# A helical minibinder against a ribonuclease P protein

The starting design was an 87-residue minibinder that laid two helices against the ribonuclease P protein component from Chloroflexota.

Target sequence: MRGEQYLTKNKQYEAVYHNGNYQAGKELVFRILPNGLDFSRCGIVVSRNVGKAVVRNKVKRRVREILGKITLHPGFDIVVIARASAAEAKYSEIKKTAEDILLRAGLLAGEYEGSSSKTD

Starting binder sequence: MSPREKAELARRIIRELREILGALGYEQMGLQQKLNASSDGAEREEIERRIQEVVEAMRRVIRAIRFVRRLRRAYERQAEEEERAAQ

Predicted starting complex, target first:
């Protein structure tokens, strides 16, 4: 739906950076902040220590693709920060890290919204 | 009430619902943090139950926001058509 909208304003990024809940994995760090909206928004930042601009852009594109395939619970602004290990990780490893973090944070929609809907 | 006045009321209702949703989001995150830090089985079960209640409340508020937004849009279209017809 709209759970994959992007953060577009510096003030949105700053709010999440300063006030967001911190969740870390091997390849990714998430900062998560309630936004009071009926959709979620994502921003992706690649740490400078990941590598040169070409490498950072490739990592950013891969993370964006992974997040685009995840269904998020609405109501949160999220900044995803790629760590240096993301440059060497497999797609499946980054995806699992993102899903694990989002599960621990309670943001995977399938866990709360419809994981058991087939029984009804 | 005129369609414009109904649209304005709908905007105010959406703003209030968004404030409620934001507060529920903070409560959910706080409970999730407590769950992640807890190792006591009974405590974890109680926290999980409270999380389920908060998430369901969030779902209800989201549905209300979406419904009222649809009404707001309809009233806005109606107001625009009435204004054109009066030209």
């Amino acid at each position: 739906m709209r759970g994959e909208q992007y953060l577009t304003k510096n003030k949105q990024y700053e709010a999440v950076y300063h006030n967001g809940n911190y969740q870390a994995g091997k390849e990714l760090v998430f900062r998560i902040l309630p936004n009071g909206l009926d959709f979620s928004r994502c921003g992706i930042v690649v740490s400078r220590n990941v590598g040169k601009a070409v490498v950072r852009n490739k990592v950013k594109r891969r993370v964006r693709e992974i997040l685009g395939k995840i269904t998020l619970h609405p109501g949160f602004d999220i900044v995803v920060i790629a760590r240096a290990s993301a440059a060497e990780a497999k797609y499946s490893e980054i995806k699992k890290t993102a899903e694990d973090i989002l599960l621990r944070a309670g943001l995977l929609a399938g866990e709360y919204e419809g994981s058991s809907s087939k029984t009804d | 009430m005129s369609p414009r006045e109904k649209a304005e009321l709908a905007r105010r209702i959406i703003r209030e619902l968004r404030e409620i949703l934001g507060a529920l989001g903070y409560e959910q995150m706080g409970l999730q943090q407590k769950l992640n830090a807890s190792s006591d089985g009974a405590e974890r079960e109680e926290i999980e139950r409270r999380i389920q209640e908060v998430v369901e409340a969030m779902r209800r508020v989201i549905r209300a926001i979406r419904f009222v937004r649809r009404l707001r849009r309809a009233y806005e279209r109606q107001a625009e058509e009435e204004e054109r017809a009066a030209q």

The binder's first helix ran from the target's Gly36–Leu37 loop, across Pro34 and Phe76, to Arg104 and Ala105. Its second helix covered the target's His73 and Pro74 and formed salt bridges with Asp38 and Glu113.

All structures and binding effects described here were predicted by computation, and none was measured in a laboratory. Each step made replacements in the running best, initially the starting design, and was compared with it.

## Step 1: arginine 18 to threonine, isoleucine 62 to tyrosine

The binder's Arg18 lay against the target's Gly36 and Leu37, and Ile62 against Asp38 and Pro74. Replacing both was predicted to destabilize the complex severely. No reliable binding arrangement emerged, and the pair was dropped. Threonine may have lacked the reach, or tyrosine may have been too bulky.

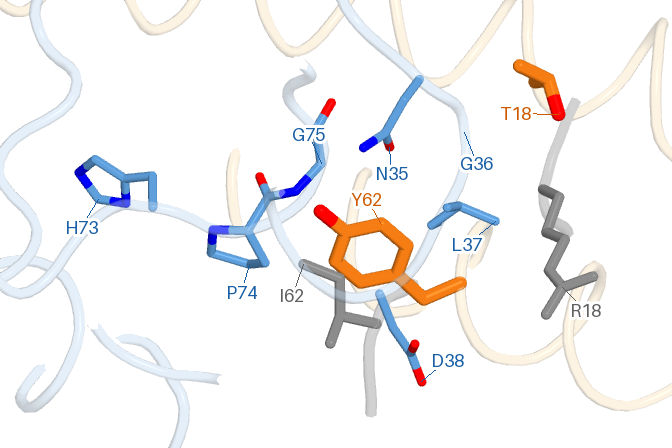
Arginine 18 to threonine and isoleucine 62 to tyrosine near the target's Gly36, Leu37, Asp38 and Pro74, with old side chains gray, new ones orange and target residues blue. These views use one predicted model apiece and draw its polar contacts as dashes; some don't hold up in repeat predictions, and the text doesn't count them.

## Step 2: glutamine 28 to tyrosine, arginine 59 to threonine

In the binder, Gln28 hydrogen-bonded to the backbone of the target's Ala105, while Arg59 paired with Glu113. The modelled interface improved, and this became the running best.

Tyr28 kept the backbone bond and added packing against the target's Pro34, Phe76 and Leu107. Thr59 hydrogen-bonded to His73 and touched Pro74. The binder shifted, its Gln32 reaching the target's Asn21 as its Arg18 left the loop. The added packing may have outweighed the lost salt bridge, though neither replacement was tested alone.

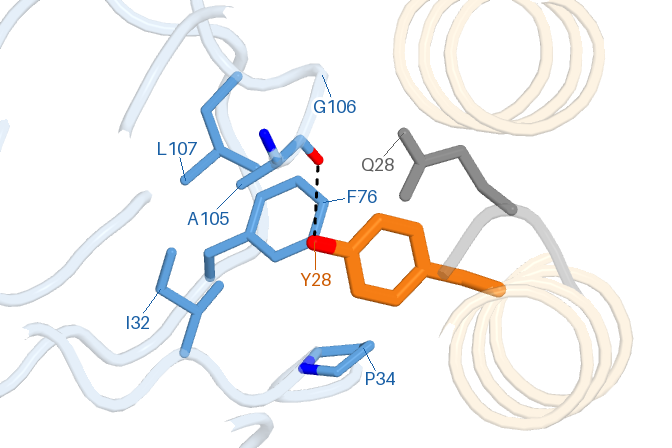
Glutamine 28 to tyrosine, with the target's Pro34, Phe76, Ala105 and Leu107.

## Step 3: tyrosine 26 to phenylalanine, glutamine 32 to tyrosine

The binder's Tyr26 now had no lasting target contact, and Gln32 hydrogen-bonded to the target's Asn21. By the model, the variant was much less likely to bind, and it was set aside.

Phe26 stayed free. Tyr32 packed against the target's Asn21, Gln23 and Ala105 and bonded to Gln23, but neither it nor the binder's Asn36 hydrogen-bonded to Asn21 any longer. In this pose, the ring may have disrupted a useful polar network.

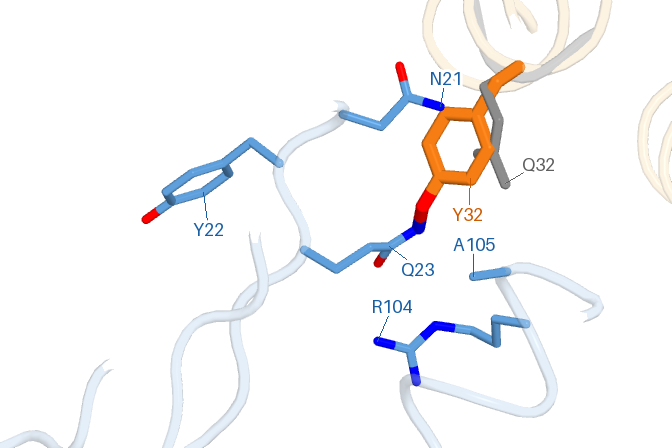
Glutamine 32 to tyrosine, beside the target's Asn21, Gln23 and Ala105.

## Step 4: methionine 29 to arginine, valine 55 to isoleucine, isoleucine 62 to valine

The binder's Met29 covered the target's Gly20, Asn21, Leu33 and Pro34. Val55 touched His73, Phe76 and Gly106, and Ile62 met Asp38 and Pro74. These replacements were predicted to diminish binding sharply and were not kept.

Ile55 and Val62 retained their partners, but Arg29 touched only Leu33 and Pro34, and the binder's hydrogen bonds to the target's Asn21 vanished. A charge on this largely nonpolar patch was one plausible cause.

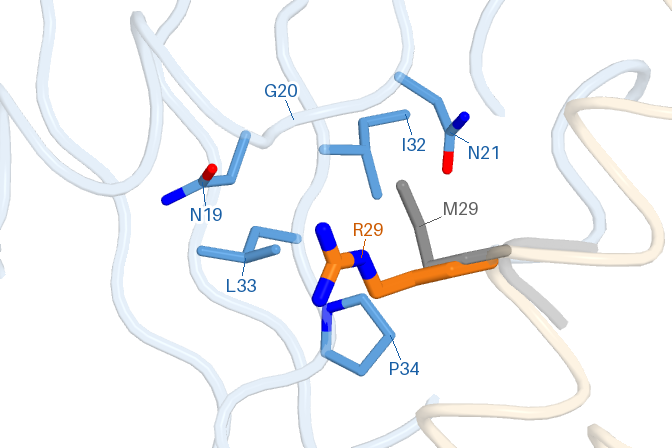
Methionine 29 to arginine, near the target's Gly20, Asn21, Leu33 and Pro34.

## Step 5: threonine 59 to aspartate, arginine 69 to asparagine

The binder's Thr59 contacted the target's His73 and Pro74, while Arg69 formed a salt bridge with Asp38. The modelled interface deteriorated, so the running best stood.

Asp59 still bonded to His73 but left Pro74, and Asn69 made no stable contact. Short and neutral, asparagine probably could not substitute for arginine's charge pairing.

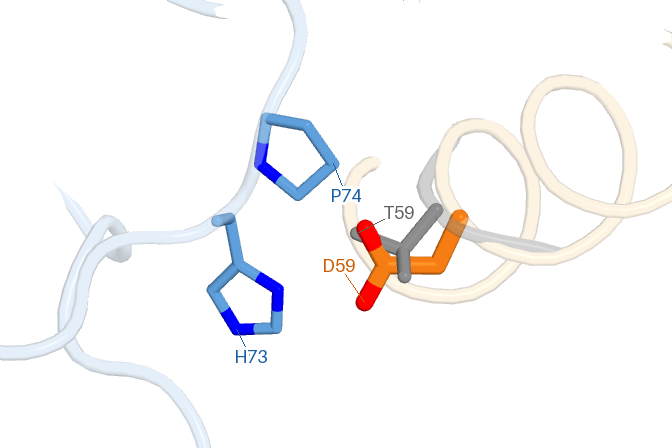
Threonine 59 to aspartate, with the target's His73 and Pro74.

## Step 6: isoleucine 51 to glutamine, methionine 58 to leucine

The binder's Ile51 grazed the target's Ala105 and Gly106, and Met58 rested on Phe76. A large predicted destabilization of the complex ruled this pair out.

Gln51 lost contact, while Leu58 still met Phe76. The binder's Val55 left Phe76, and the hydrogen bonds to the target's Asn21 disappeared. Branched leucine may have seated the helix differently from flexible methionine.

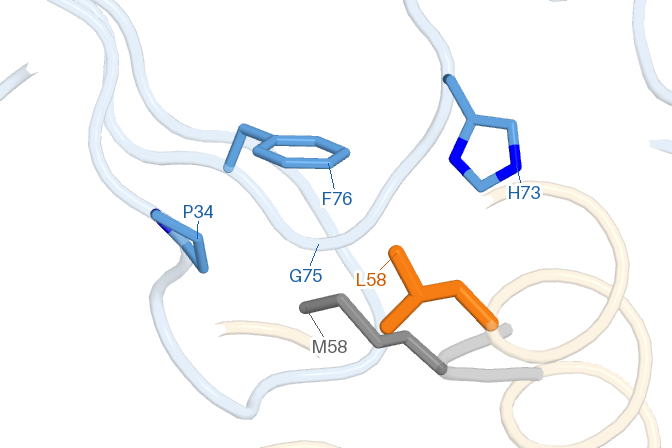
Methionine 58 to leucine, near the target's His73 and Phe76.

## Step 7: glutamine 32 to glutamate, isoleucine 62 to asparagine

The binder's Gln32 bonded to the target's Asn21, and Ile62 packed against Asp38 and Pro74. The variant was far less likely to bind, by the model, and was discarded without yielding a dependable pose. Glutamate lacks glutamine's hydrogen-bond donor and asparagine offers little nonpolar surface, so either could have contributed.

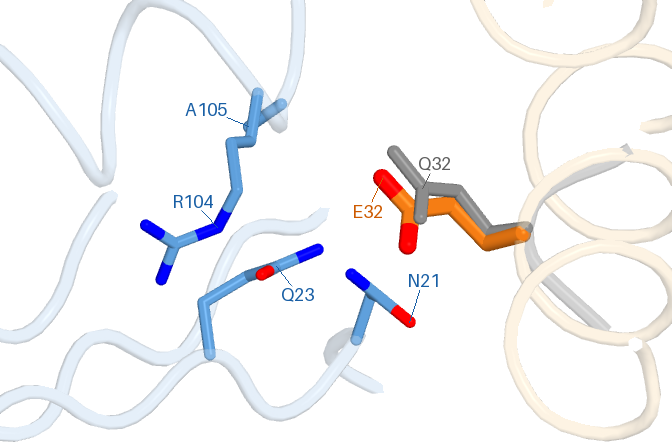
Glutamine 32 to glutamate, overlaid on the earlier pose beside the target's Asn21, Gln23 and Arg104.

## Step 8: glycine 22 to lysine, valine 55 to lysine

The binder's Gly22 had no persistent partner, whereas Val55 touched the target's His73, Phe76 and Gly106. The two lysines were predicted to boost binding and were carried forward.

Lys22 lay against the target's Pro34, and Lys55 against His73 alone. The binder shifted again: Arg18 regained the Gly36–Leu37 loop and Tyr26 met Pro34, while Tyr28 left Pro34 and Leu107. Lysine's long hydrocarbon stem can pack while its charge stays in water, and it favors helices more than glycine does. Either property may have helped.

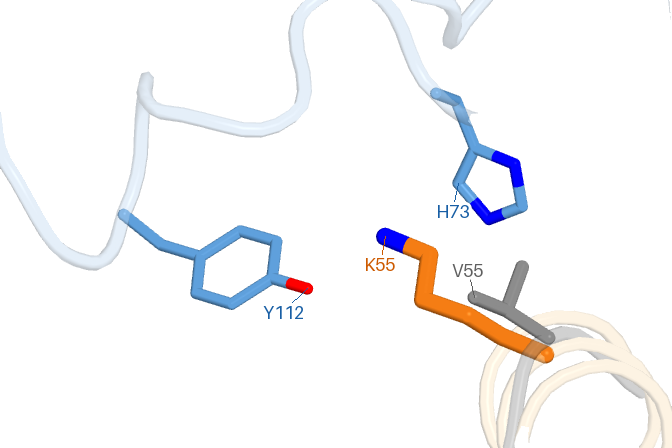
Valine 55 to lysine, with the two binders superimposed near the target's His73 and Tyr112.

## Step 9: leucine 21 to isoleucine, glycine 25 to aspartate, glutamine 32 to glutamate

The binder's Leu21 sat on the target's Gly36 and Leu37, Gly25 skimmed Pro34 and Phe76, and Gln32 now lay on Ala105 and Gly106. The modelled interface deteriorated drastically, leaving no credible pose, and the replacements were abandoned. Aspartate may have crowded a close approach that glycine allowed.

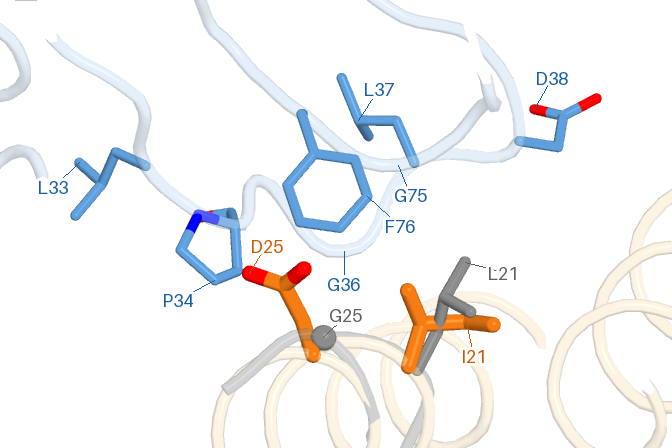
Leucine 21 to isoleucine and glycine 25 to aspartate, overlaid on the earlier pose near the target's Pro34, Gly36, Leu37 and Phe76.

## Step 10: leucine 21 to isoleucine, isoleucine 62 to arginine

The binder's Leu21 and Ile62 touched neighboring target sites, Gly36–Leu37 and Asp38 with Pro74. Predicted binding diminished greatly, and the running best was retained.

Ile21 lost Leu37. Arg62 gained a bond to the backbone of Pro74, but the binder's Met58 left Phe76, and Arg66 lost its packing and backbone bond with Asp38. The longer side chain may have displaced its neighbors.

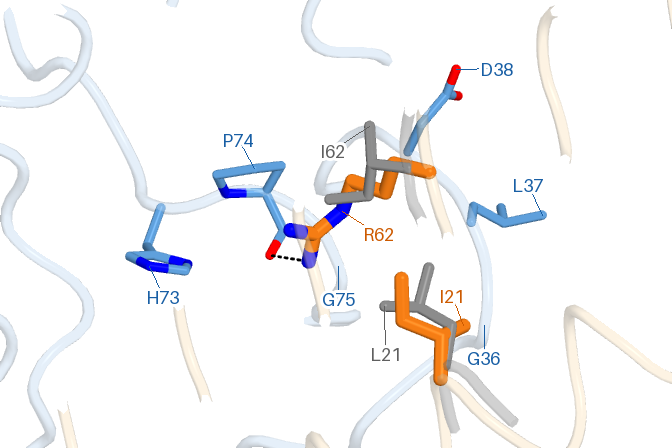
Leucine 21 to isoleucine and isoleucine 62 to arginine, with the target's Gly36, Leu37, Asp38 and Pro74.

## Step 11: asparagine 36 to glutamate, methionine 58 to asparagine

The binder's Asn36 bonded to the backbone of the target's Arg104, and Met58 packed against His73 and Phe76. The pair was predicted to destabilize the complex strongly and went no further.

Glu36 only brushed Arg104, and Asn58 scarcely reached His73 and Pro74. Losing methionine's nonpolar cover over Phe76 was probably part of the cost.

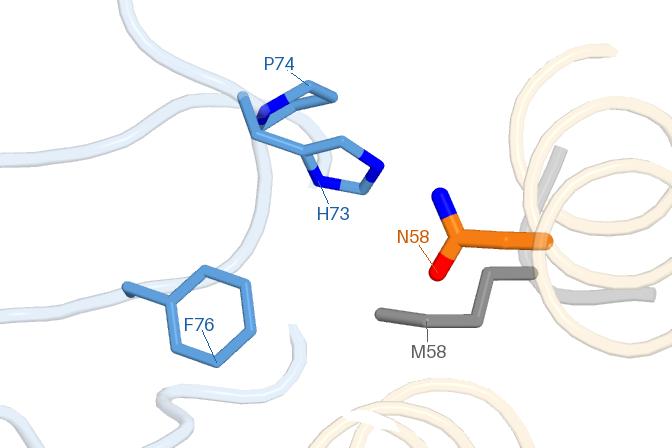
Methionine 58 to asparagine, beside the target's His73, Pro74 and Phe76.

## Step 12: tyrosine 26 to methionine, asparagine 36 to glutamate

The binder's Tyr26 covered the target's Leu33 and Pro34, while Asn36 held the Arg104 backbone. The model made this variant less likely to bind, so it was not adopted.

Met26 touched only Pro34, and Glu36 traded the backbone bond for a salt bridge with Arg104. That charge pair apparently did not repay the lost bond and ring packing.

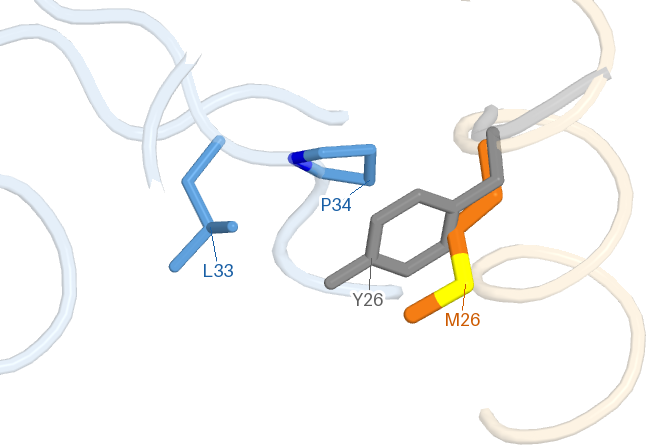
Tyrosine 26 to methionine, against the target's Leu33 and Pro34.

## Step 13: leucine 21 to arginine, tyrosine 26 to glutamine, arginine 66 to glutamine

The binder's Leu21 met the target's Gly36 and Leu37, and Tyr26 met Leu33 and Pro34. Arg66 gripped Asp38 through packing, a salt bridge and a backbone bond. These replacements were predicted to diminish binding steeply and were dropped. No trustworthy pose remained, perhaps because packing and charge pairing were disturbed together.

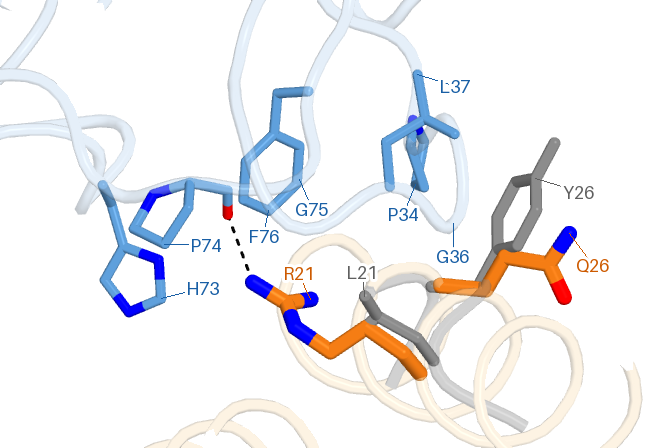
Leucine 21 to arginine and tyrosine 26 to glutamine, near the target's Pro34, Gly36 and Leu37.

## Step 14: leucine 21 to lysine, tyrosine 28 to leucine

The binder's Leu21 rested on the target's Gly36–Leu37 loop, and Tyr28 packed against Phe76 and Gly106, bonding to the latter's backbone. The modelled interface deteriorated markedly, leaving the running best unchanged.

Lys21 kept Gly36 but exchanged Leu37 for a bond to the Pro74 backbone. Leu28 made only glancing contact, probably because it lacked tyrosine's reach and hydroxyl.

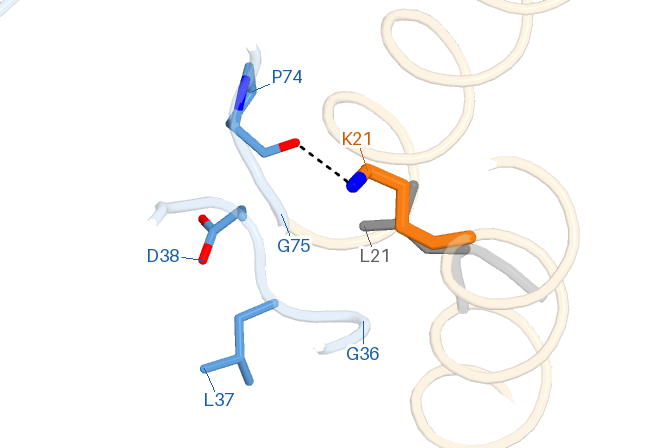
Leucine 21 to lysine, with the target's Gly36, Leu37 and Pro74.

## Step 15: leucine 21 to asparagine, tyrosine 26 to phenylalanine, glutamine 32 to tyrosine

The binder's Leu21 touched the target's Gly36 and Leu37, Tyr26 touched Leu33 and Pro34, and Gln32 touched Ala105 and Gly106. Together the replacements were predicted to stabilize the complex, giving a new running best.

The binder's Asn21 kept Gly36 and hydrogen-bonded to the Leu37 backbone, while both new rings retained their predecessors' partners. The same rings had fared badly in step 3, but Gln32 had since lost its bond to the target's Asn21, so replacing it may have cost less. The changed pose, the new asparagine or both could explain the reversal.

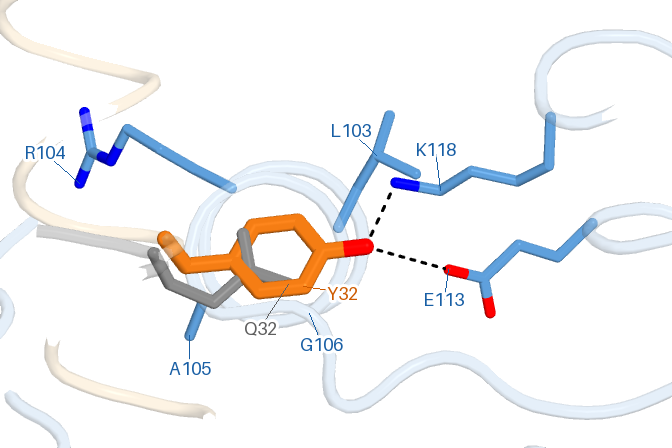
Glutamine 32 to tyrosine, beside the target's Arg104, Ala105 and Gly106.

## Step 16: glycine 25 to methionine, methionine 29 to proline

The binder's Gly25 lay just within reach of the target's Pro34 and Phe76, and Met29 packed among Asn21, Ile32, Pro34 and Phe76. This variant was much less likely to bind, by the model, had no convincing pose and was discarded. Proline probably distorted the helix, and methionine may not have fitted glycine's space.

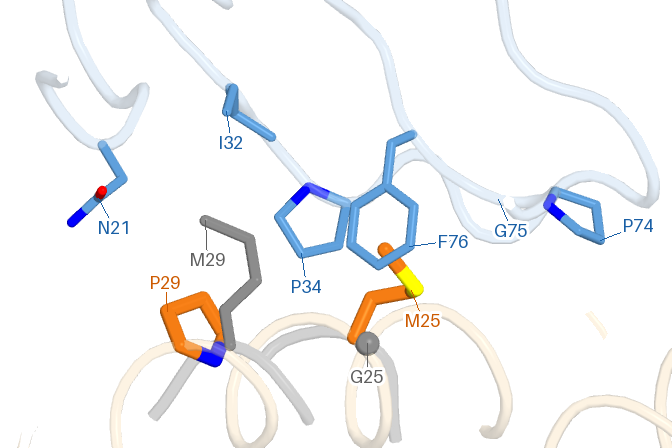
Glycine 25 to methionine and methionine 29 to proline, overlaid on the earlier pose near the target's Asn21, Ile32, Pro34 and Phe76.

## The final design

The best design came from step 15 and carried the replacements of steps 2, 8 and 15. Its interface was modelled with confidence, and it was predicted to be far more likely to bind than the starting design.

Final binder sequence: MSPREKAELARRIIRELREINKALGFEYMGLYQKLNASSDGAEREEIERRIQEVKEAMTRVIRAIRFVRRLRRAYERQAEEEERAAQ

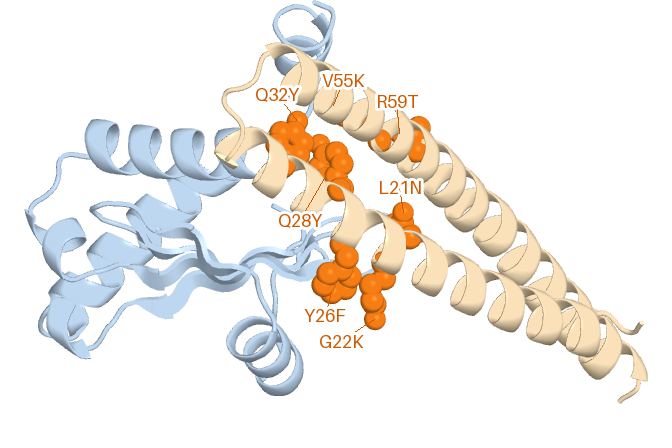
The final complex, with the target pale blue, the binder pale orange and side chains that differ from the start as orange spheres.

## What this target wants from a binder

The predictions favored nonpolar cover over the target's Pro34 and Phe76, supplied by methionines at binder positions 29 and 58, an aromatic ring at 26 and tyrosine at 28. Around this center, they favored hydrogen bonds to the target's backbone from the binder's Asn21, Tyr28 and Asn36. The target's Asp38 was best served by the binder's Arg66 and Arg69, with Ile62 and Ile65 alongside. Arg18, lysines at 22 and 55, and tyrosine at 32 completed the binder's contacts, the last apparently depending on its context.

The predictions disfavored variants that put a side chain at binder position 25, replaced either methionine or Ile62, introduced glutamate at 32 or 36, or placed a long basic residue at 21. Because replacements always came in groups, these preferences remain inferences about individual positions.